Substitutions in an antibody Fv against a translation elongation factor-like protein

The target is a translation elongation factor-like protein, or possibly one domain of it: MSEEIIGVVKTYFSKVGVAALEVTHGKISLGNTLKIKGHTTHFEMTVGSMQKDKQAILEAEIGDVIGIKVPERVRENDTVIKVTP

The starting Fv: VH: EVQLQQSGGELAKPGASVKMSCKSSGYDFILHEMHWAKQAAGAGLEWIGYIALFLDEIAYNAAFKGKATLAADKSSSTAYMAAAALTSEDSAVYYCARVHDSALAYWGQGTTLTVSS VL: DVLMTQAPLTLPVSLGDQASISCRSSQALLNSNGDTLLEWYLQKPGQSPALLIYKVSNRASGVPDRFSGSGSGTDFTLKISRVEAEDLGVYYCFQNLYEPLTFGGGTKLEIK

Structure prediction before any mutation:
């Protein structure tokens, strides 16, 4: 198990349960396991879908700001961690 | 620092249209919902609707459908509200407000619209 | 539409008094995440509304600890433990769950 900080939460849209995430390092692909961590936030999730510019995408790279449906509330500036077995 | 600067007061005749602005700074404009509210003289607050560019969503209070139109311009970080077919009942202060943490945490200073009778 | 009913409409106080403002919603405001989306705003004379409390009881940044929110179901209360001159104005409750989003009618806090 390794953990890599790959991004940060920019905002959360509570009505639809979508987080806007910025990728700051590495890449995110469908099926990856993410851990989202902040003062009030601590959970893991599997990436089931991602959107950029209102289009579904398979992979997000450094500099991308993407929408991901999240199972729990997140907060601005929460840390996004990629977990690799 | 988040700032919302609204356009100056408007004086309009009945039947006219007006377009007011809410210029944003200090945050990534496309990533946050912008809400609008009306406050007529001596009255409380009434929610008009919101625009969320990142989600490609606009929602209206049914009471304002056909009256108000919400828009935004990414390049100038400016939200707009237009009101058509004005009557004296549209005279009010109009606020823009940005969501933070689900709540309306940042408010513009208000734009006063006066529709002559 | 969710009706938000505030009481009292006007609340005269002396400085240093405790103040209590009630808000009742026509239905529960609990979302699927377990959050109750009830907020309080203060509009001071000549100013824009400002957020005080969100999710029933959480103070917004910079809000003094003399402000507290409570409630559940459809009944909510804002309390001010020791009223100061800067607390004067109109207080609005707001439900942020069901569209159209709706404000209460307001409670004017004023000096006796």
């Amino acid at each position: 198990m390794s953990e890599e900080i790959i991004g940060v939460v920019k905002t959360y849209f509570s009505k639809v349960g979508v987080a806007a995430l910025e990728v700051t390092h590495g890449k995110i692909s469908l099926g990856n396991t993410l851990k989202i961590k902040g003062h009030t936030t601590h959970f893991e999730m599997t990436v089931g879908s991602m959107q950029k510019d209102k289009q579904a995408i398979l992979e997000a790279e450094i500099g991308d700001v993407i929408g991901i449906k999240v199972p729990e509330r997140v907060r601005e500036n929460d840390t996004v961690i990629k977990v690799t077995p | 620092e988040v700032q919302l600067q609204q356009s100056g007061g408007e004086l309009a005749k009945p039947g006219a249209s007006v377009k007011m602005s809410c210029k944003s700074s200090g945050y990534d404009f496309i990533l946050h919902e912008m809400h609008w509210a009306k406050q007529a003289a001596g009255a409380g607050l009434e929610w008009i609707g919101y625009i969320a560019l990142f989600l490609d969503e606009i929602a209206y209070n049914a009471a304002f459908k056909g009256k108000a139109t919400l828009a935004a311009d990414k390049s100038s970080s400016t939200a707009y509200m237009a009101a058509a077919a004005l009557t004296s009942e549209d005279s009010a202060v109009y606020y823009c407000a940005r969501v933070h943490d689900s709540a309306l945490a940042y408010w513009g200073q208000g734009t006063t619209l006066t529709v002559s009778s | 539409d969710v009706l938000m009913t505030q009481a009292p409409l006007t609340l005269p106080v002396s400085l240093g008094d405790q103040a209590s403002i009630s808000c009742r919603s026509s239905q529960a405001l609990l979302n699927s995440n377990g959050d109750t989306l009830l907020e309080w705003y203060l509009q001071k004379p000549g100013q824009s509304p400002a957020l005080l409390i969100y999710k029933v009881s959480n103070r917004a940044s910079g809000v003094p600890d003399r402000f507290s929110g409570s409630g559940s179901g459809t009944d909510f209360t804002l309390k001010i433990s020791r009223v100061e001159a800067e607390d004067l104005g109109v207080y609005y409750c707001f439900q942020n769950l069901y569209e159209p989003l709706t404000f209460g009618g307001g409670t004017k806090l004023e000096i006796k």

The site has a hydrophobic patch, made of Phe13, Val16, Val18, Ala20 and the strand from Val65 to Gly67, and a largely basic rim that includes Lys10, Lys15, Lys54, Arg73 and Arg75. At the start, VH Phe54 and VH Leu55 lie on the patch, VH Asp56 pairs with Lys54, and VH Asp101 pairs with Arg73 and Arg75.

Binder residues are marked VH or VL and numbered sequentially along each chain; unmarked residues are the target's. The structures and changes in binding are all computed, and none has been measured.

The first variant combines VH H32Y, E33I and S102Y, and its predicted hold on the target is looser than the starting design's. VH Glu33 in CDR-H1 originally rests against Phe13, while the other two positions only graze the target. The variant cannot be placed reliably, so the cause stays open.

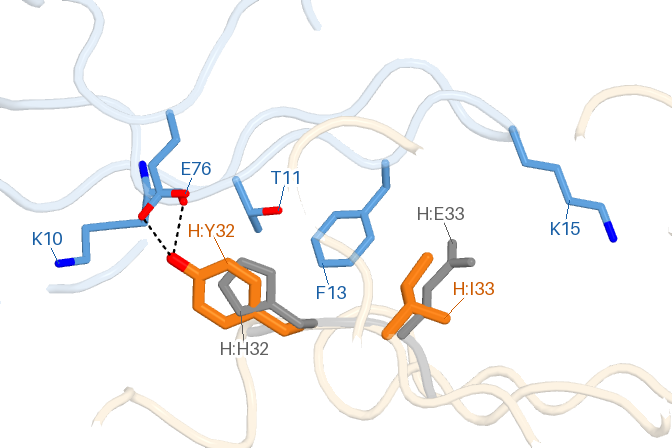
VH H32Y and E33I near target Thr11, Phe13 and Glu76, with old side chains gray, new ones orange and target residues blue. Throughout, dashed lines are the polar contacts of just the one model drawn; the text counts only contacts that most of the models share.

VH E33P alone is also predicted to bind less tightly. No dependable structure emerges, but proline may cost the contact with Phe13 or distort the backbone of CDR-H1.

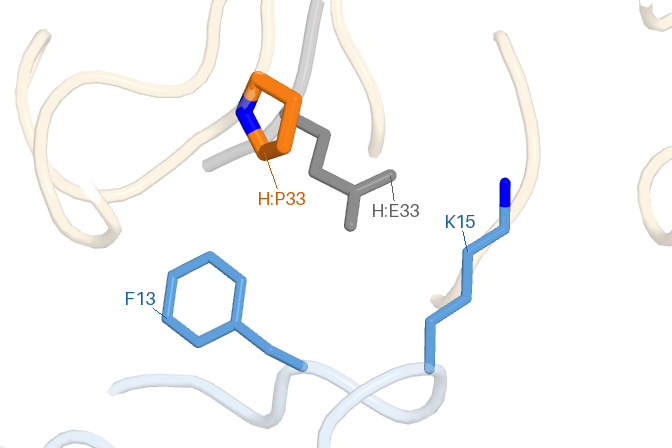
VH E33P beside target Phe13 and Lys15.

With VH Y50T, D101L and S102I, modelled binding deteriorates. The new arrangement is uncertain, but leucine cannot reproduce the salt bridges from VH Asp101 in CDR-H3 to Arg73 and Arg75, and threonine has less reach than the tyrosine that lay against Lys15.

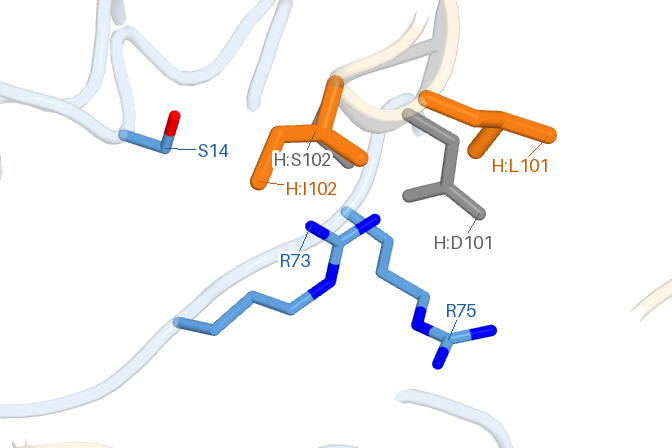
VH D101L and S102I near target Ser14, Arg73 and Arg75.

When you put in VH L31Y, F54M and D56K, predicted affinity falls. Without a trustworthy pose we can only infer why: the ring on the hydrophobic patch is gone, a positive charge replaces the partner of Lys54, and a bulkier residue replaces the leucine on Lys10.

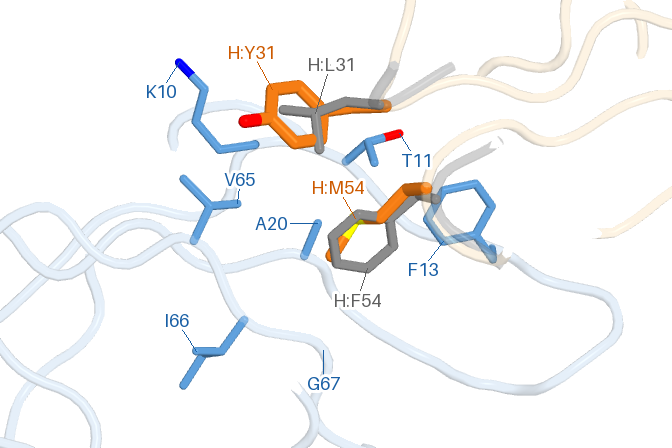
VH F54M and L31Y with target Lys10, Phe13, Ala20 and Val65.

VH S102D, in CDR-H3, strengthens the predicted interaction. The serine only brushes Ser14, whereas aspartate hydrogen bonds to it and forms a salt bridge with Arg73. Made alone, this substitution earns the credit, probably because the arginine-rich edge welcomes another carboxylate. This becomes the working design, on which subsequent variants are built.

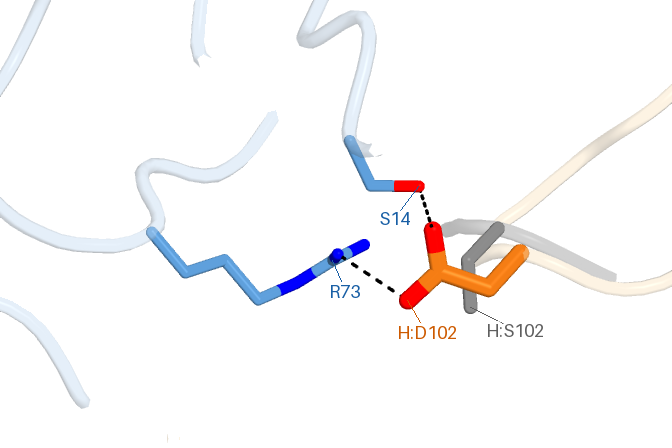
VH S102D with target Ser14 and Arg73.

Introduced into the working design, VH D28E produces no net change in computed binding. The longer side chain reaches from CDR-H1 to form a salt bridge with Lys10, where aspartate had no lasting contact. Perhaps so flexible a pair is worth little in water. The substitution is set aside.

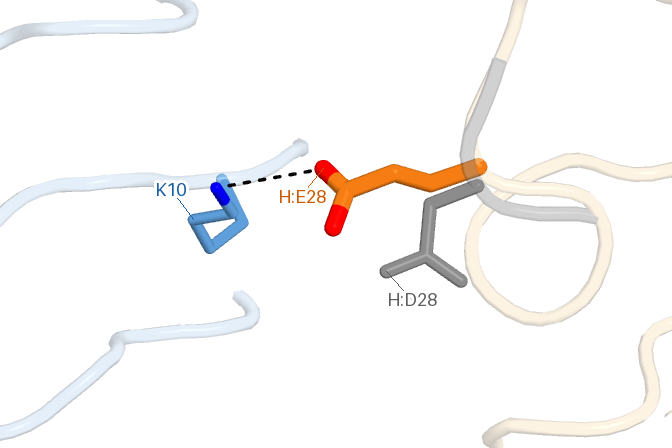
VH D28E with target Lys10.

Judged against the working design, the variant with VH L31F, VH L55Y and VL L97K has a far looser predicted hold. Aromatic rings replace the leucines resting on Lys10 and on Phe13, Val16 and Val18, while VL Leu97 had no regular partner. Crowding is possible, but the complex is too uncertain to show it.

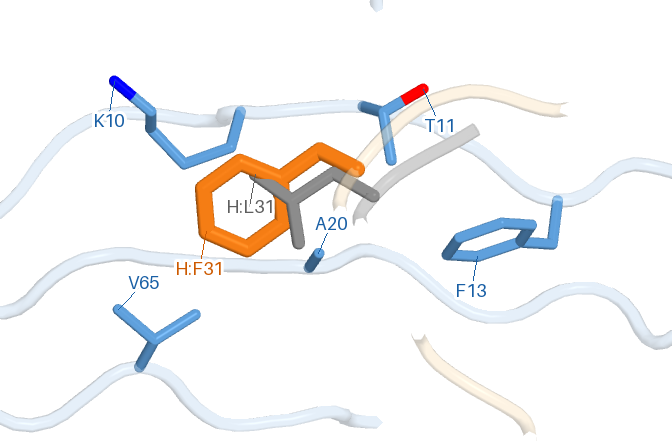
VH L31F near target Lys10, Thr11 and Phe13.

The variant carrying VH F54W, VH D101N and VL N96E is predicted to bind far less tightly. It enlarges the ring on the patch, neutralizes the partner of Arg73 and Arg75, and replaces an asparagine that hydrogen bonds to Lys15. Any of these could matter, and no reliable pose separates them.

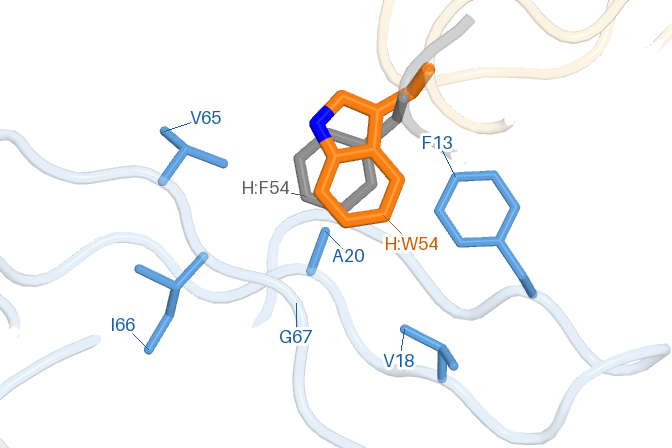
VH F54W with target Phe13, Val18, Ala20 and Val65 to Gly67.

With VH L55M, D101T and D102F, modelled binding deteriorates sharply. The new contacts cannot be assigned, but CDR-H3 gives up the carboxylates facing Arg73 and Arg75. That seems a likelier cause than the conservative exchange of leucine for methionine on the patch.

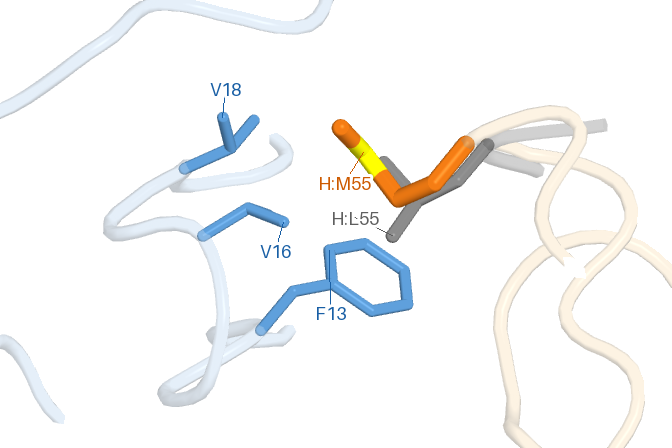
VH L55M with target Phe13, Val16 and Val18.

Put in VH H32Y, L55R and D101N, and expected affinity falls steeply. Again the Fv finds no convincing placement. Arginine would bring charge onto the nonpolar surface of Phe13, Val16 and Val18, while asparagine would withdraw it from the target's arginines.

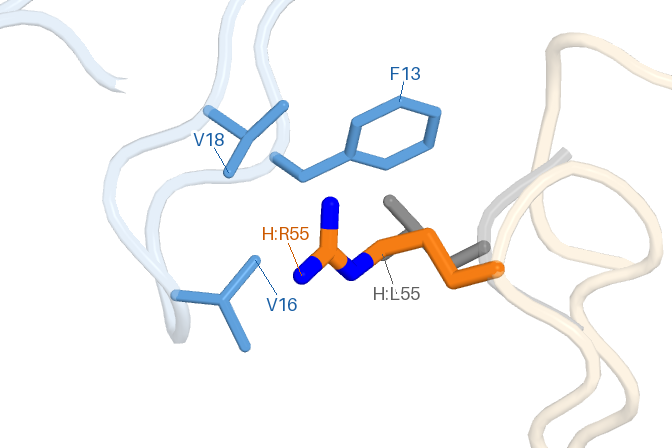
VH L55R with target Phe13, Val16 and Val18.

Together, VH L53E, VH A105D and VL E99I strengthen the predicted interaction. In CDR-H2, VH Glu53 forms a salt bridge with Lys54 where leucine had no stable contact; the other two positions engage nothing consistently, before or after. Elsewhere, VH Leu31 gains packing and a backbone hydrogen bond with Thr11, and VL Asp35 pairs with Arg73. The credit cannot be divided, and all three substitutions enter the working design.

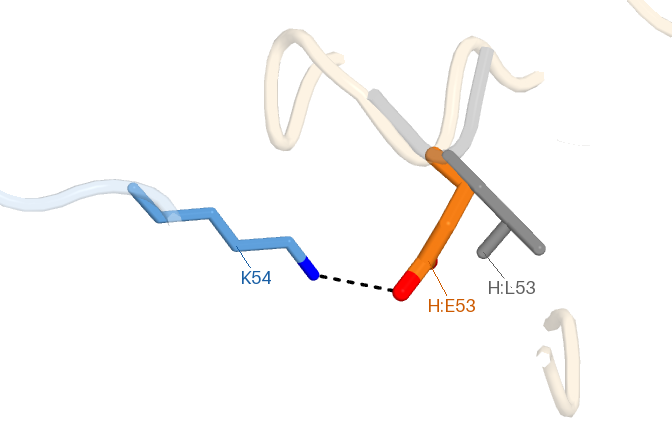
VH L53E with target Lys54.

Introducing VH F54L, VH D56E and VL L101F produces a large loss in computed binding. VH Leu54 keeps Phe13 but no longer reaches Ala20, Val65, Ile66 or Gly67. VH Glu56 touches Lys54 without the salt bridge, and VL Asn96 loses its hydrogen bond to Lys15. New contacts, including VL Phe101 against Lys15, apparently fail to compensate.

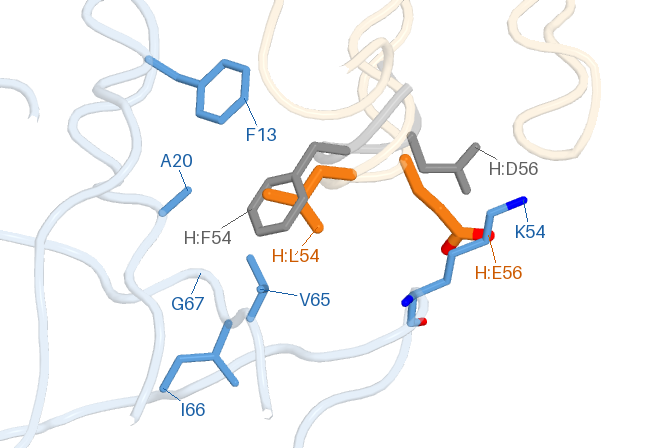
VH F54L and D56E with target Phe13, Ala20, Lys54 and Val65 to Gly67.

With VH L31I, F54V and E57L, the predicted hold is far looser than the working design's. VH Val54, like leucine before it, retains only Phe13. VH Ile31 reaches Ala20 but loses the backbone hydrogen bond to Thr11, VH Leu57 settles on Val16, and VL Asp35 parts from Arg73. The partly uncovered patch is common to this variant and the previous one, which suggests that the phenyl ring matters.

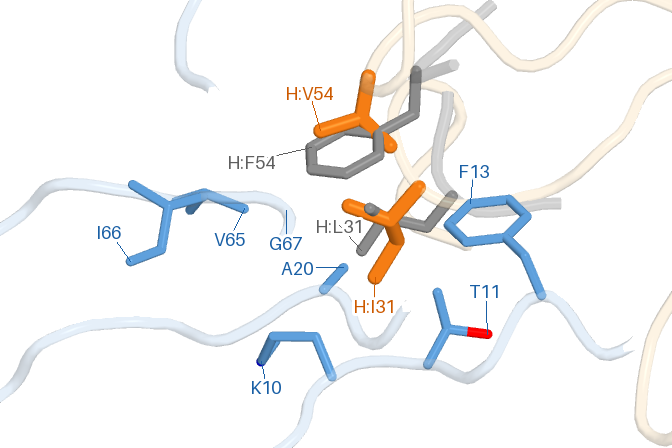
VH L31I and F54V with target Thr11, Phe13, Ala20 and Val65.

The variant with VH D28E, I30A and E57D is predicted to bind more tightly. VH Glu28 pairs with Lys10 again, while the other two positions still only skim Phe13 and Val16. Nearby, VH Tyr50 gains packing against Lys15, VH Ala52 meets Phe13, and VH Glu53 adds a backbone hydrogen bond to Lys54. Since VH D28E alone made no difference in an earlier background, the shorter side chains may help by letting CDR-H2 sit closer. All three are kept.

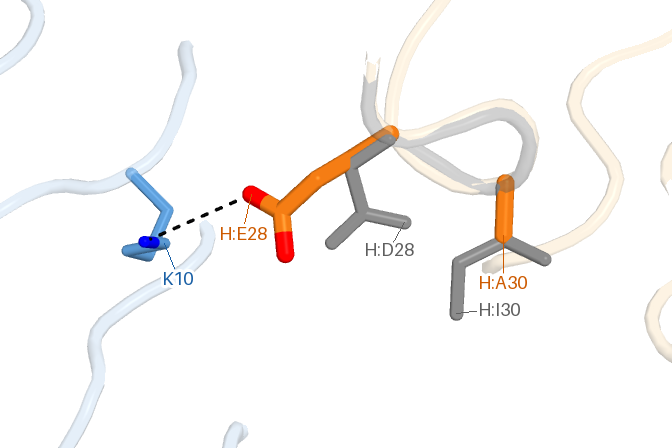
VH D28E and I30A with target Lys10.

With VH H100Y, VL S32K and VL L97V, modelled binding improves. In CDR-H3, tyrosine hydrogen bonds to Glu76, which the shorter histidine hardly reached. VL Lys32 makes only glancing contact with Ser14 and Lys15, and VL position 97 remains unengaged. The hydrogen bond is a plausible explanation, though it is not tested alone, and the working design takes all three.

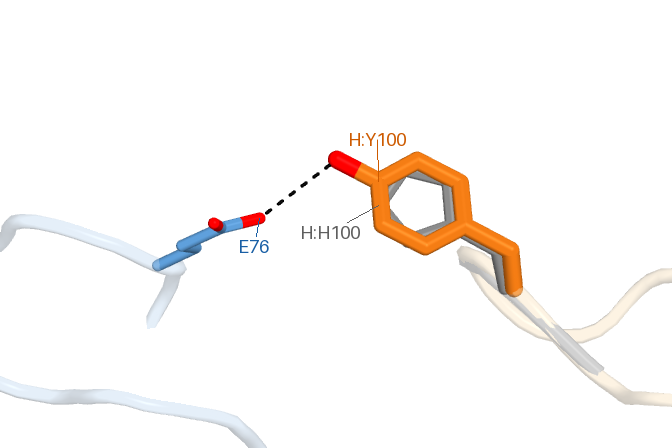
VH H100Y with target Glu76.

When you add VH L31Y, L55W and D101L, predicted affinity falls. VH Tyr31 extends to Val65, and VH Trp55 trades Phe13 for Val16, Gln51 and Gly67. VH Leu101, however, abandons Arg73 and Arg75, and the links from VH Glu28 to Lys10 and VH Tyr100 to Glu76 disappear. Broader packing seems a poor exchange for these polar contacts.

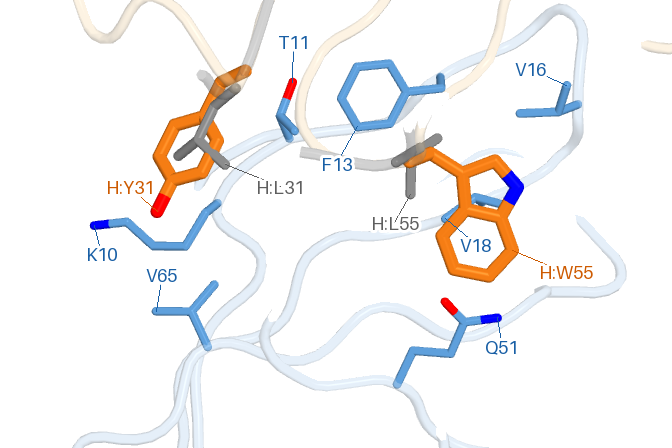
VH L31Y and L55W with target Lys10, Phe13, Val16, Gln51 and Val65.

The combination of VH E33T, E53Q and D56G weakens the predicted interaction. VH Gln53 keeps the backbone hydrogen bond to Lys54, but neither it nor VH Gly56 can form a salt bridge, which points to charge as the missing ingredient. VH Leu31 also lets go of Thr11, while VH position 33 stays at the margin of Phe13.

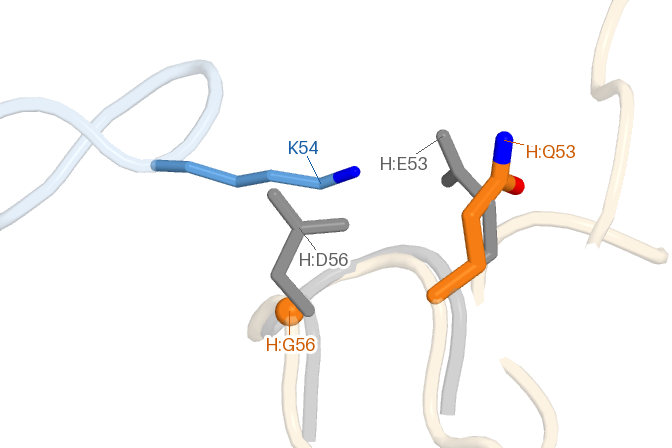
VH E53Q and D56G with target Lys54.

Introduced into the working design, VH L31F, VH Y100W and VL D35E produce no net change in computed binding. VH Phe31 adds packing on Ala20 and Val65, and VL Glu35 forms a salt bridge with Arg73, which aspartate only brushed. Against that, tryptophan loses the hydrogen bond to Glu76, and VH Glu28 releases Lys10. Gains and losses appear to cancel, and the variant is not adopted.

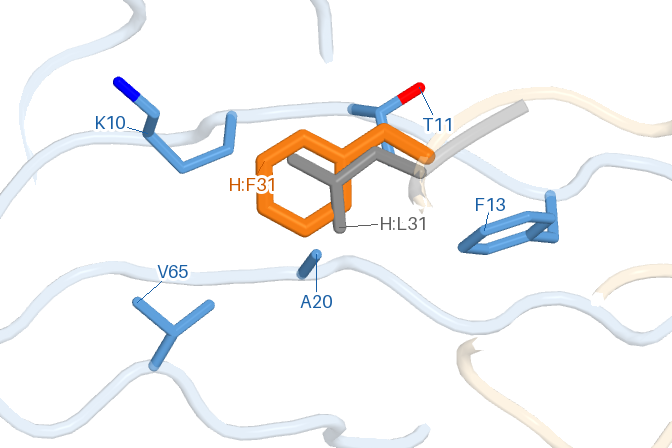
VH L31F with target Lys10, Thr11, Ala20 and Val65.

The best design overall carries VH D28E, I30A, L53E, E57D, H100Y, S102D and A105D with VL S32K, L97V and E99I. It is predicted to bind far better than the start, through a confidently modelled interface.

Its sequence: VH: EVQLQQSGGELAKPGASVKMSCKSSGYEFALHEMHWAKQAAGAGLEWIGYIAEFLDDIAYNAAFKGKATLAADKSSSTAYMAAAALTSEDSAVYYCARVYDDALDYWGQGTTLTVSS VL: DVLMTQAPLTLPVSLGDQASISCRSSQALLNKNGDTLLEWYLQKPGQSPALLIYKVSNRASGVPDRFSGSGSGTDFTLKISRVEAEDLGVYYCFQNVYIPLTFGGGTKLEIK

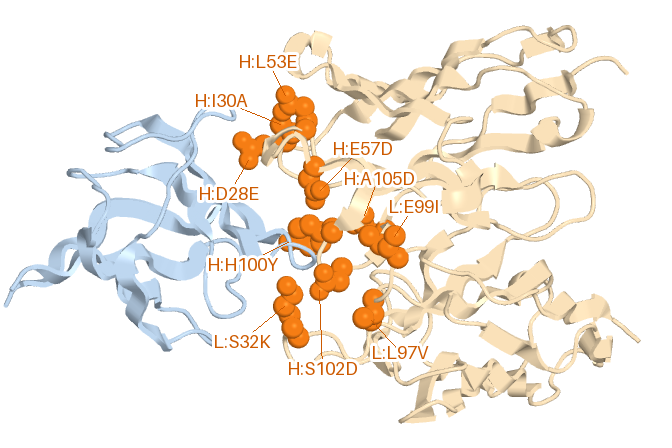
The final complex, with the target pale blue, the binder pale orange and side chains that differ from the start as orange spheres.

The predictions favor a fitted hydrophobic centre surrounded by acids. At the centre, VH Phe54 spans Phe13, Ala20 and Val65 to Gly67, with VH Leu55 beside it on Phe13 and Val18. Around it, VH Glu53 and VH Asp56 meet Lys54, VH Asp101 meets Arg73 and Arg75, and VH Asp102 meets Ser14 and Arg73. That last aspartate is the only gain shown by a single substitution.

Supporting contacts come from VH Tyr100, hydrogen bonded to Glu76, from VH Leu31 on Lys10 and Thr11, and from VH Glu28, whose bridge to Lys10 adds little alone. VH Tyr50, VL Asn96 and VL Leu101 gather around Lys15, and VL Asn33 engages Tyr12 and Arg73.

The predictions argue against resizing VH Phe54, putting bulk or charge at VH position 55, placing proline at VH position 33, and removing the acids that face Lys54, Arg73 and Arg75. Apart from the proline, these cautions rest on combined substitutions, but they agree in suggesting that extra contact at the edges does not repay an uncovered patch or lost charge pairing along that rim.